Interviewer: What surface does this binder cover?

Designer: A largely hydrophobic helix and neighbouring patches on the target, a PTS EIIB type-4 domain-containing protein from Bacteria candidate phyla. All structures and binding effects here are computed, not measured.

Interviewer: The target sequence is: MFILRVDDRLIHGQVIAGWVRPLGIERLILSSDAIAPDEWLRKAYTLAVPDDISLAILTLDETIRSLGKGHPEKLMVVVESVADAKYLIDNGLGVEDLNLGCIGYREGRMEITPYIYLDADEMKLLVQIGRNGIKVEARALPNSPPVDVLAVIRSRQ

The starting minibinder, 67 residues long, is: GREEIIEQFKKKLKEIKEVLEFFQKKYAEAIAAGSSKEKIELYLSLVEILIDAYDLTLSEFIKFLKQ

The two are predicted to dock like this:
């Protein structure tokens, strides 16, 4: 099991309780060029994850290198943006699905679901990801019915 | 043993509180300085994440104590 998730808050209590614990995720990677080099930001996210869950906080390039030779069973990779997800995918991260977890409201973003807001550039990136055969889905919980994000984007055009 | 696990929970709660106080201060300073919306939102998000981490750790600690 390998989940690539976009969440603009990265790792928080709902990720742990709603996704990591119920799915039995064994390894969690926070992939961020902003977080990985910052001592205090690293401390914050390290403390957000229970001690029994393996966490690595890596740059995007470190993530690609870490996963290039195989994937541990039951892995979640979390990025803060659609752009970062696309960078990982473009540089060889093999996934069948992209999970959009939370992308908050900002001016210029259109509502896709109550918890996913996207601007025109983000929508273009997601369409490009979809052309690679990757399903772009939003789910409230792992067992919830998926929202097909690309279908919603097409219906709003 | 059990006593060591209790101390590990106490240490983690203390560490979360220290890092939370750091980002609460960064948030207050960013407001006072009129920093960018992005920086202010980042610090607020970290405060929220650390409050959630504290609550989660405390909940796990209570469960452990009830065993």
């Amino acid at each position: 099991m390998f989940i690539l998730r976009v969440d603009d808050r990265l790792i928080h209590g709902q990720v742990i309780a709603g996704w990591v614990r119920p799915l039995g995720i064994e390894r969690l990677i926070l992939s961020s060029d902003a977080i990985a080099p910052d001592e205090w930001l690293r401390k914050a996210y390290t403390l957000a994850v229970p001690d029994d869950i393996s966490l690595a906080i890596l740059t995007l390039d470190e993530t690609i290198r870490s996963l290039g030779k195989g994937h541990p069973e039951k892995l979640m990779v979390v990025v803060e943006s659609v752009a970062d997800a696309k960078y990982l995918i473009d540089n060889g991260l093999g996934v069948e699905d992209l999970n959009l977890g939370c992308i908050g409201y900002r001016e210029g973003r259109m509502e896709i679901t109550p918890y996913i807001y996207l601007d025109a550039d983000e929508m273009k990136l997601l369409v490009q990801i979809g052309r690679n055969g990757i399903k772009v889905e939003a789910r409230a919980l792992p067992n919830s019915p998926p929202v097909d994000v690309l279908a919603v984007i097409r219906s709003r055009q | 043993g059990r006593e060591e696990i209790i101390e590990q929970f106490k240490k983690k709660l203390k560490e979360i509180k220290e890092v939370l106080e750091f980002f609460q201060k960064k948030y207050a300073e960013a407001i006072a300085a009129g920093s960018s919306k992005e920086k202010i939102e980042l610090y607020l998000s970290l405060v929220e994440i650390l409050i959630d981490a504290y609550d989660l750790t405390l909940s796990e600690f209570i469960k452990f104590l009830k065993q």

The first candidate combines F22L and E60Q. What do the original residues touch?

Designer: Binder Phe22 rests on target Trp40, while binder Glu60 forms a salt bridge with target Arg21 and touches Pro50. Predicted binding is much weaker with the replacements. Leu22 still reaches Trp40, but Gln60 has no lasting partner. The lost bridge may contribute, though neither replacement is isolated.

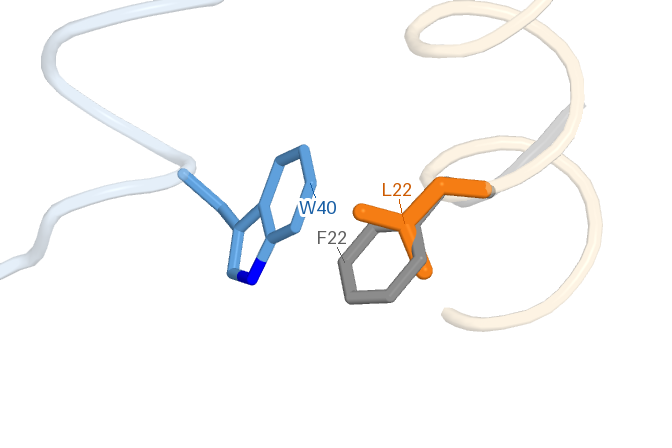
F22L beside target Trp40, with the old side chain gray, the new one orange and the target blue. Only one of the repeated predictions is pictured each time, with dashes for its possible hydrogen bonds; the text goes by what most predictions agree on, which may be fewer bonds.

Interviewer: What about L50E, where the leucine meets target Ala44?

Designer: It is far inferior by the score, and the binder has no reliable placement. Burying a charge against alanine's methyl group is probably costly.

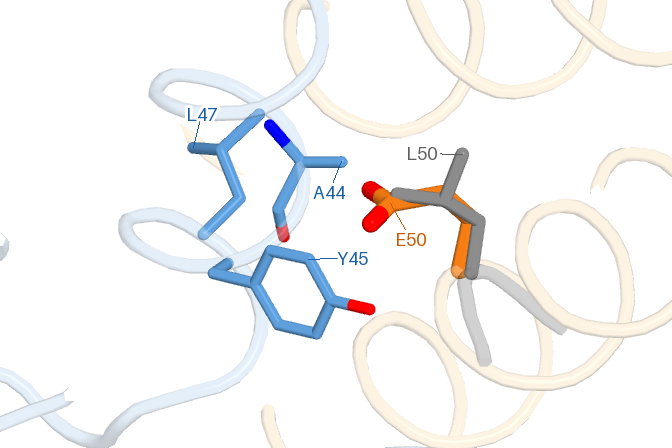
L50E near target Ala44, Tyr45 and Leu47.

Interviewer: And V19N?

Designer: Val19, on the binder's first helix, sits among target Trp40, Ala44 and Leu47. Asparagine makes a much poorer predicted binder, with an uncertain pose. Its short polar side chain likely gives up hydrophobic contact without gaining a partner.

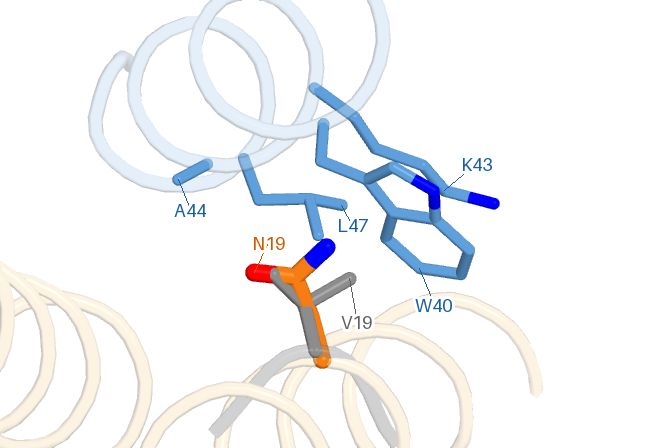
V19N amid target Trp40, Lys43, Ala44 and Leu47.

Interviewer: Q8R changes a residue with no stable target contact. What happens?

Designer: Predicted binding is stronger, and this becomes the best design so far. Arg8 has no stable partner either, so the contacts don't explain the gain.

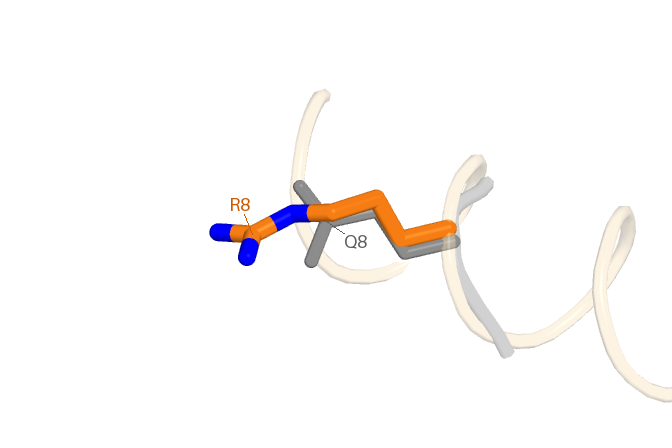
Q8R, with no target residue close enough to draw.

Interviewer: With Arg8 carried forward, how do E15V and V19I fare?

Designer: Binder Glu15 leans on target Leu47, which Val19 touches along with Trp40 and Ala44. The pair is far inferior by the score. Val15 keeps Leu47, Ile19 trades target Ala44 for Lys43, and binder Phe23 loses target Leu41. The larger isoleucine may shift the fit, but either replacement could be responsible.

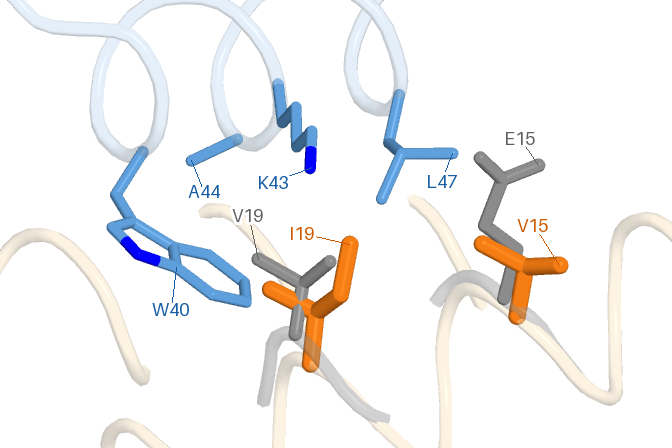
V19I and E15V facing target Trp40, Lys43, Ala44 and Leu47.

Interviewer: What does E60H do, at the glutamate paired with target Arg21?

Designer: It gives a poorer predicted binder. His60 makes no persistent contact, presumably because a mostly neutral ring cannot replace a negative charge opposite arginine.

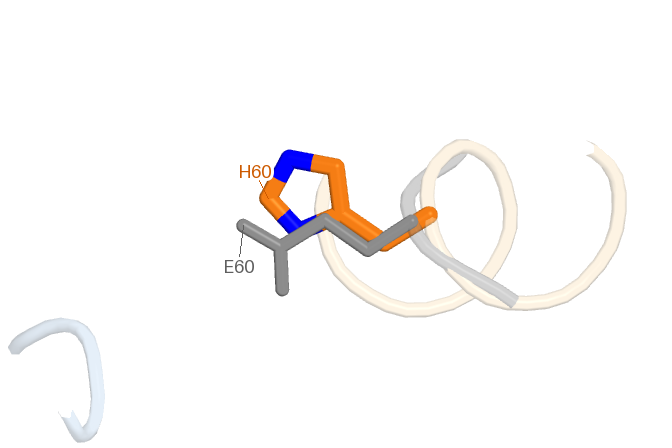
E60H, with the old binder laid onto the new pose and no target residue near enough to draw.

Interviewer: And V19M, at the valine among target Trp40, Ala44 and Leu47?

Designer: Predicted binding is far weaker, and no dependable pose emerges. Hydrophobicity alone seems insufficient here, and methionine may be the wrong shape.

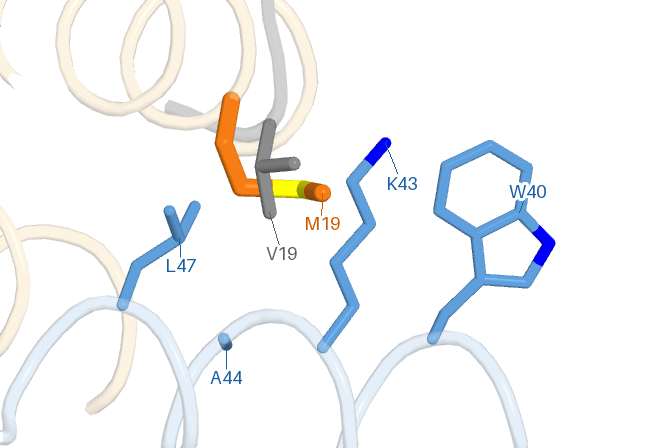
V19M near target Trp40, Lys43, Ala44 and Leu47.

Interviewer: What about K12D with E15I?

Designer: Both original residues touch target Leu47. Binder Lys12 also hydrogen-bonds to the backbone of target Val49 and forms a salt bridge with Asp51. The candidate is a much poorer predicted binder and cannot be placed reliably. Asp12 might repel Asp51, although E15I could matter too.

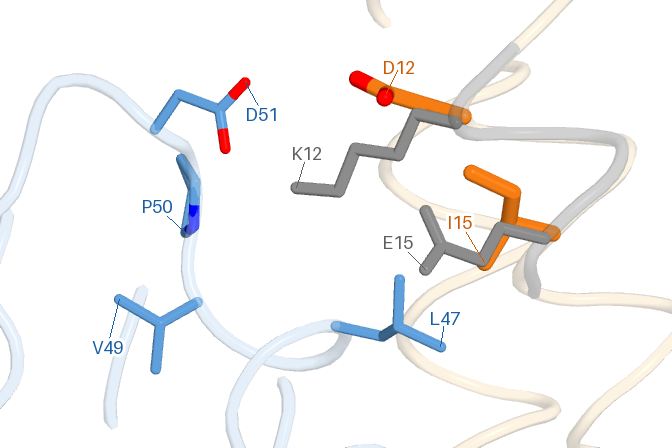
K12D and E15I beside target Leu47, Val49, Pro50 and Asp51.

Interviewer: K12S changes that same lysine, and F22I changes the ring against target Trp40. How do they do together?

Designer: By the score they are far inferior, leaving the pose unresolved. Serine is short and uncharged, so it probably cannot reproduce lysine's links, while isoleucine lacks an aromatic face for the tryptophan.

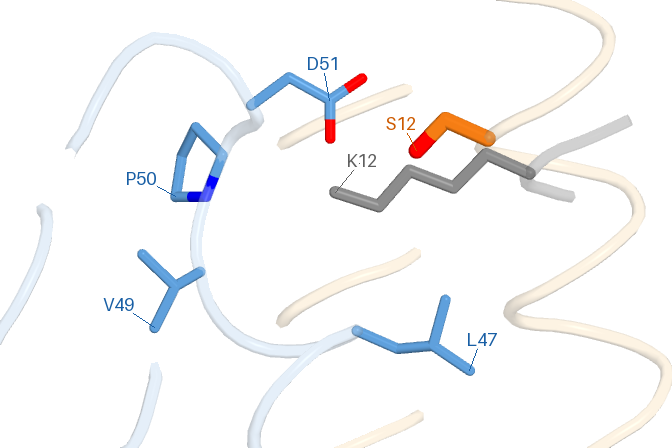
K12S near target Leu47, Val49, Pro50 and Asp51.

Interviewer: And K12R with L50F, at the partners of target Asp51 and Ala44?

Designer: Predicted binding is much weaker, with no trustworthy placement. Arginine preserves the charge but changes the geometry, and phenylalanine may crowd the target helix. Their effects can't be separated.

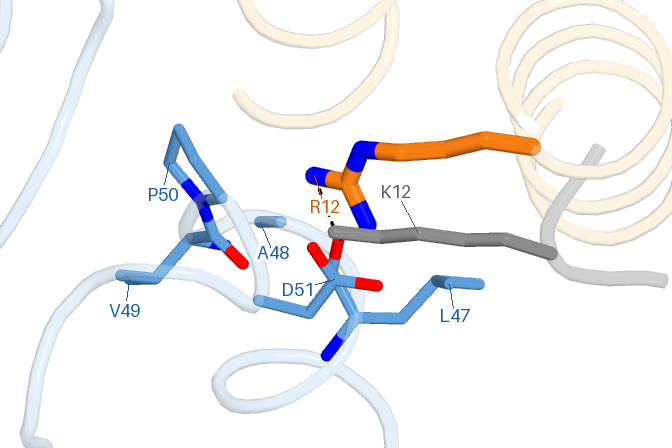
K12R alongside target Leu47 through Asp51.

Interviewer: What happens with L46Q and E60L?

Designer: Both lie on the binder's second helix, where Leu46 covers target Leu41 and Tyr45 and Glu60 pairs with target Arg21. The result is a far poorer predicted binder. Gln46 keeps both neighbours, while Leu60 holds nothing steadily. A polar amide on a hydrophobic patch and a missing salt bridge are both plausible costs.

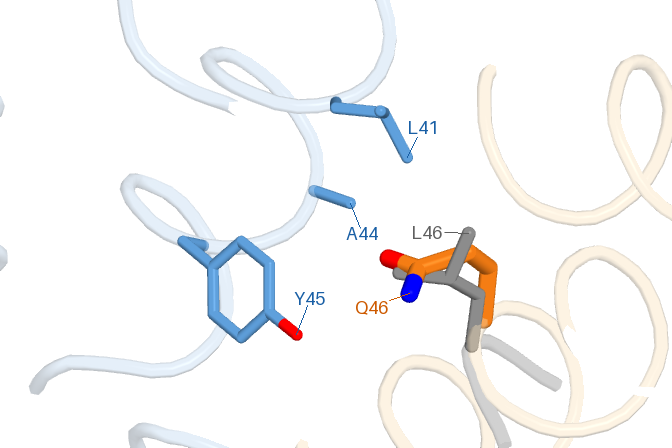
L46Q against target Leu41, Ala44 and Tyr45.

Interviewer: How about F23I with E48Q?

Designer: Binder Phe23 contacts target Trp40 and Leu41, and binder Glu48 grazes target Arg9. This candidate is far inferior by the score. Ile23 only brushes Leu41, and Gln48 has no regular partner. Reduced coverage of Trp40 may be part of the reason.

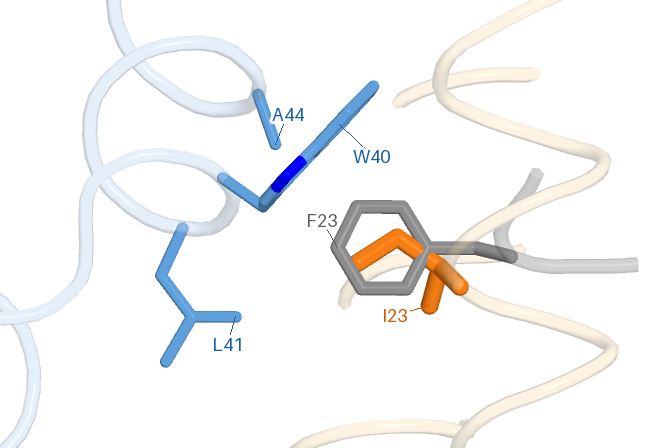
F23I near target Trp40, Leu41 and Ala44.

Interviewer: And V19E with E48L, changing the valine by target Trp40, Ala44 and Leu47 and the glutamate by target Arg9?

Designer: Predicted binding is far weaker. Glu19 touches target Leu47 and forms a salt bridge with Lys43, while Leu48 engages nothing consistently. Binder Phe22, Phe23 and Leu46 lose target Trp40, Leu41 and Tyr45 respectively, as binder Leu42 and Tyr43 pick up Trp40. That rearrangement may cost more than the bridge provides.

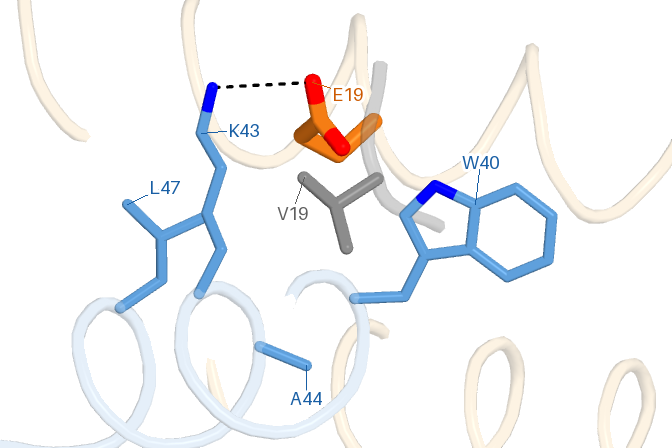
V19E among target Trp40, Lys43, Ala44 and Leu47.

Interviewer: What about F23M with L42Y?

Designer: Binder Phe23 lies against target Trp40 and Leu41, whereas binder Leu42 has no lasting target contact. The pair makes a better predicted binder and becomes the best design so far. Met23 keeps Trp40, and Tyr42 covers Leu41 and hydrogen-bonds to target Asp38. Binder Glu15 also gains a salt bridge with target Lys43. Tyrosine's ring and hydroxyl plausibly suit this mixed hydrophobic and acidic edge, but neither replacement can take sole credit.

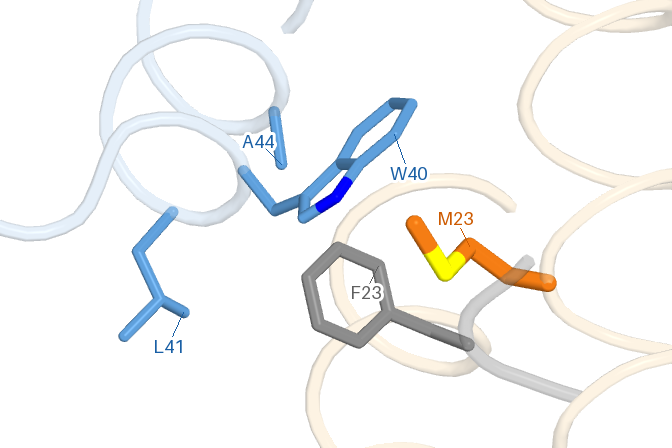
F23M beside target Trp40, Leu41 and Ala44.

Interviewer: From that design, what do M23D and L50F do, at the contacts with target Trp40 and Ala44?

Designer: They are far inferior by the score, and the binding pose is uncertain. Aspartate is probably a poor cover for tryptophan, and phenylalanine may again be too bulky.

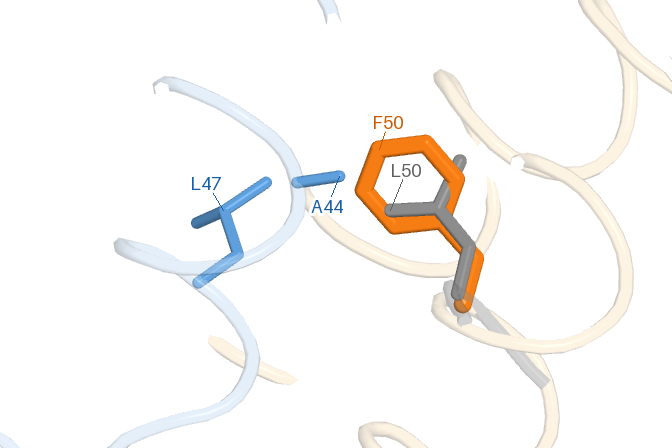
L50F near target Ala44 and Leu47.

Interviewer: And I5E with V19E?

Designer: Binder Ile5 has no stable target partner, and Val19 now touches target Trp40, Lys43 and Leu47. Predicted binding is stronger, so both replacements are carried forward. Glu5 makes no lasting contact either. Glu19 lies along Lys43 and Leu47, taking over the salt bridge from binder Glu15, while binder Tyr42 and Tyr43 gain Trp40.

V19E thus appears in candidates with opposite outcomes. Met23 and Tyr42 may accommodate it better, but its companion also differs, I5E instead of E48L, so the cause remains open.

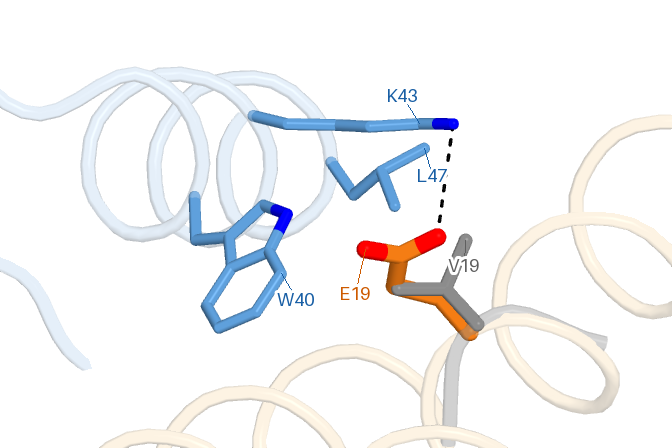
V19E with target Trp40, Lys43 and Leu47.

Interviewer: R8Q restores the original residue where arginine has no stable target contact. What follows?

Designer: Predicted binding is essentially unchanged, and Arg8 stays. Gln8 finds no partner either, so arginine's earlier advantage isn't evident in this background.

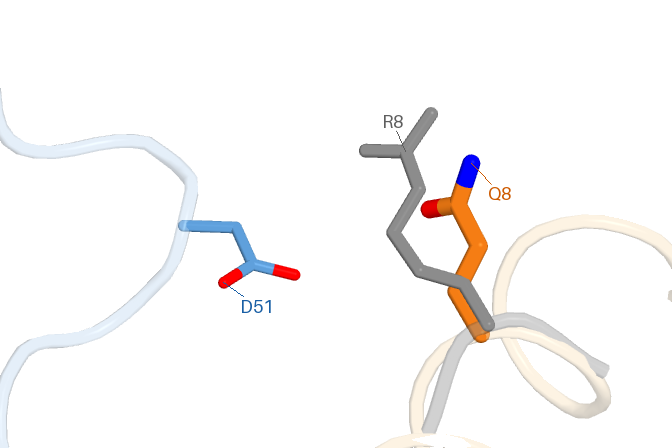
R8Q near target Asp51.

Interviewer: What about M23Y, at the methionine against target Trp40?

Designer: That is a poorer predicted binder. Tyr23 still touches Trp40, and binder Leu50 gains target Leu47, so the contacts offer no clear explanation.

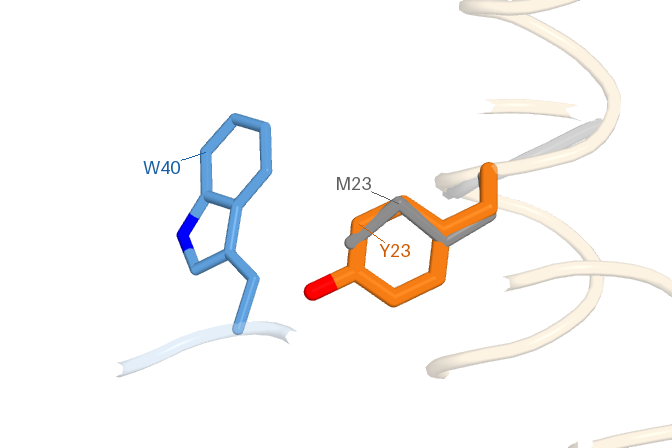
M23Y beside target Trp40.

Interviewer: Which design is best overall?

Designer: The one carrying I5E, Q8R, V19E, F23M and L42Y. It is far superior to the start by the score, and its interface is predicted with confidence. Its sequence is: GREEEIERFKKKLKEIKEELEFMQKKYAEAIAAGSSKEKIEYYLSLVEILIDAYDLTLSEFIKFLKQ

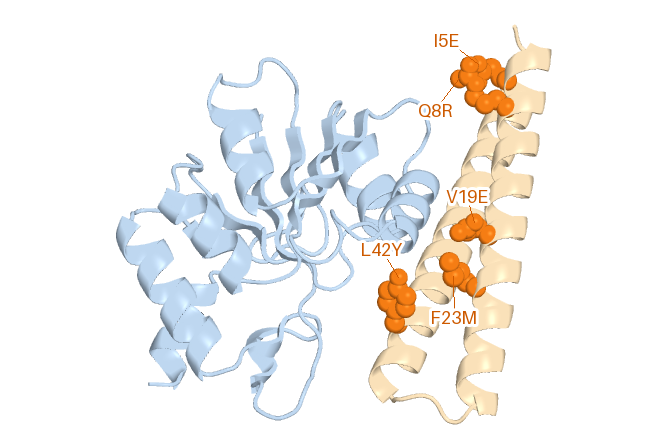
The whole final complex, with the target pale blue, the binder pale orange and side chains that differ from the start as orange spheres.

Interviewer: What does this target want from a binder?

Designer: The predictions favor a hydrophobic centre with complementary charges around it. Binder Ile16, Leu46, Ile49, Leu50 and Ala53 cover the target helix from Trp40 to Ala48. Binder Phe22, Met23, Tyr42 and Tyr43 surround Trp40, with Tyr42 also hydrogen-bonding to target Asp38.

At the edges, they favor lysine at binder position 12 for target Asp51 and the nearby backbone, and glutamate at 60 for target Arg21. Glutamate at 19 pairs with target Lys43, but comes out ahead only alongside Glu5, Met23 and Tyr42. In the earlier designs, valine is preferred there.

Single replacements argue against glutamate at binder position 50, asparagine or methionine at 19, histidine at 60 and tyrosine at 23. Paired replacements suggest, less firmly, keeping Lys12 and Phe22 and avoiding a bulky ring at 50, a polar side chain at 46, and isoleucine or aspartate at 23.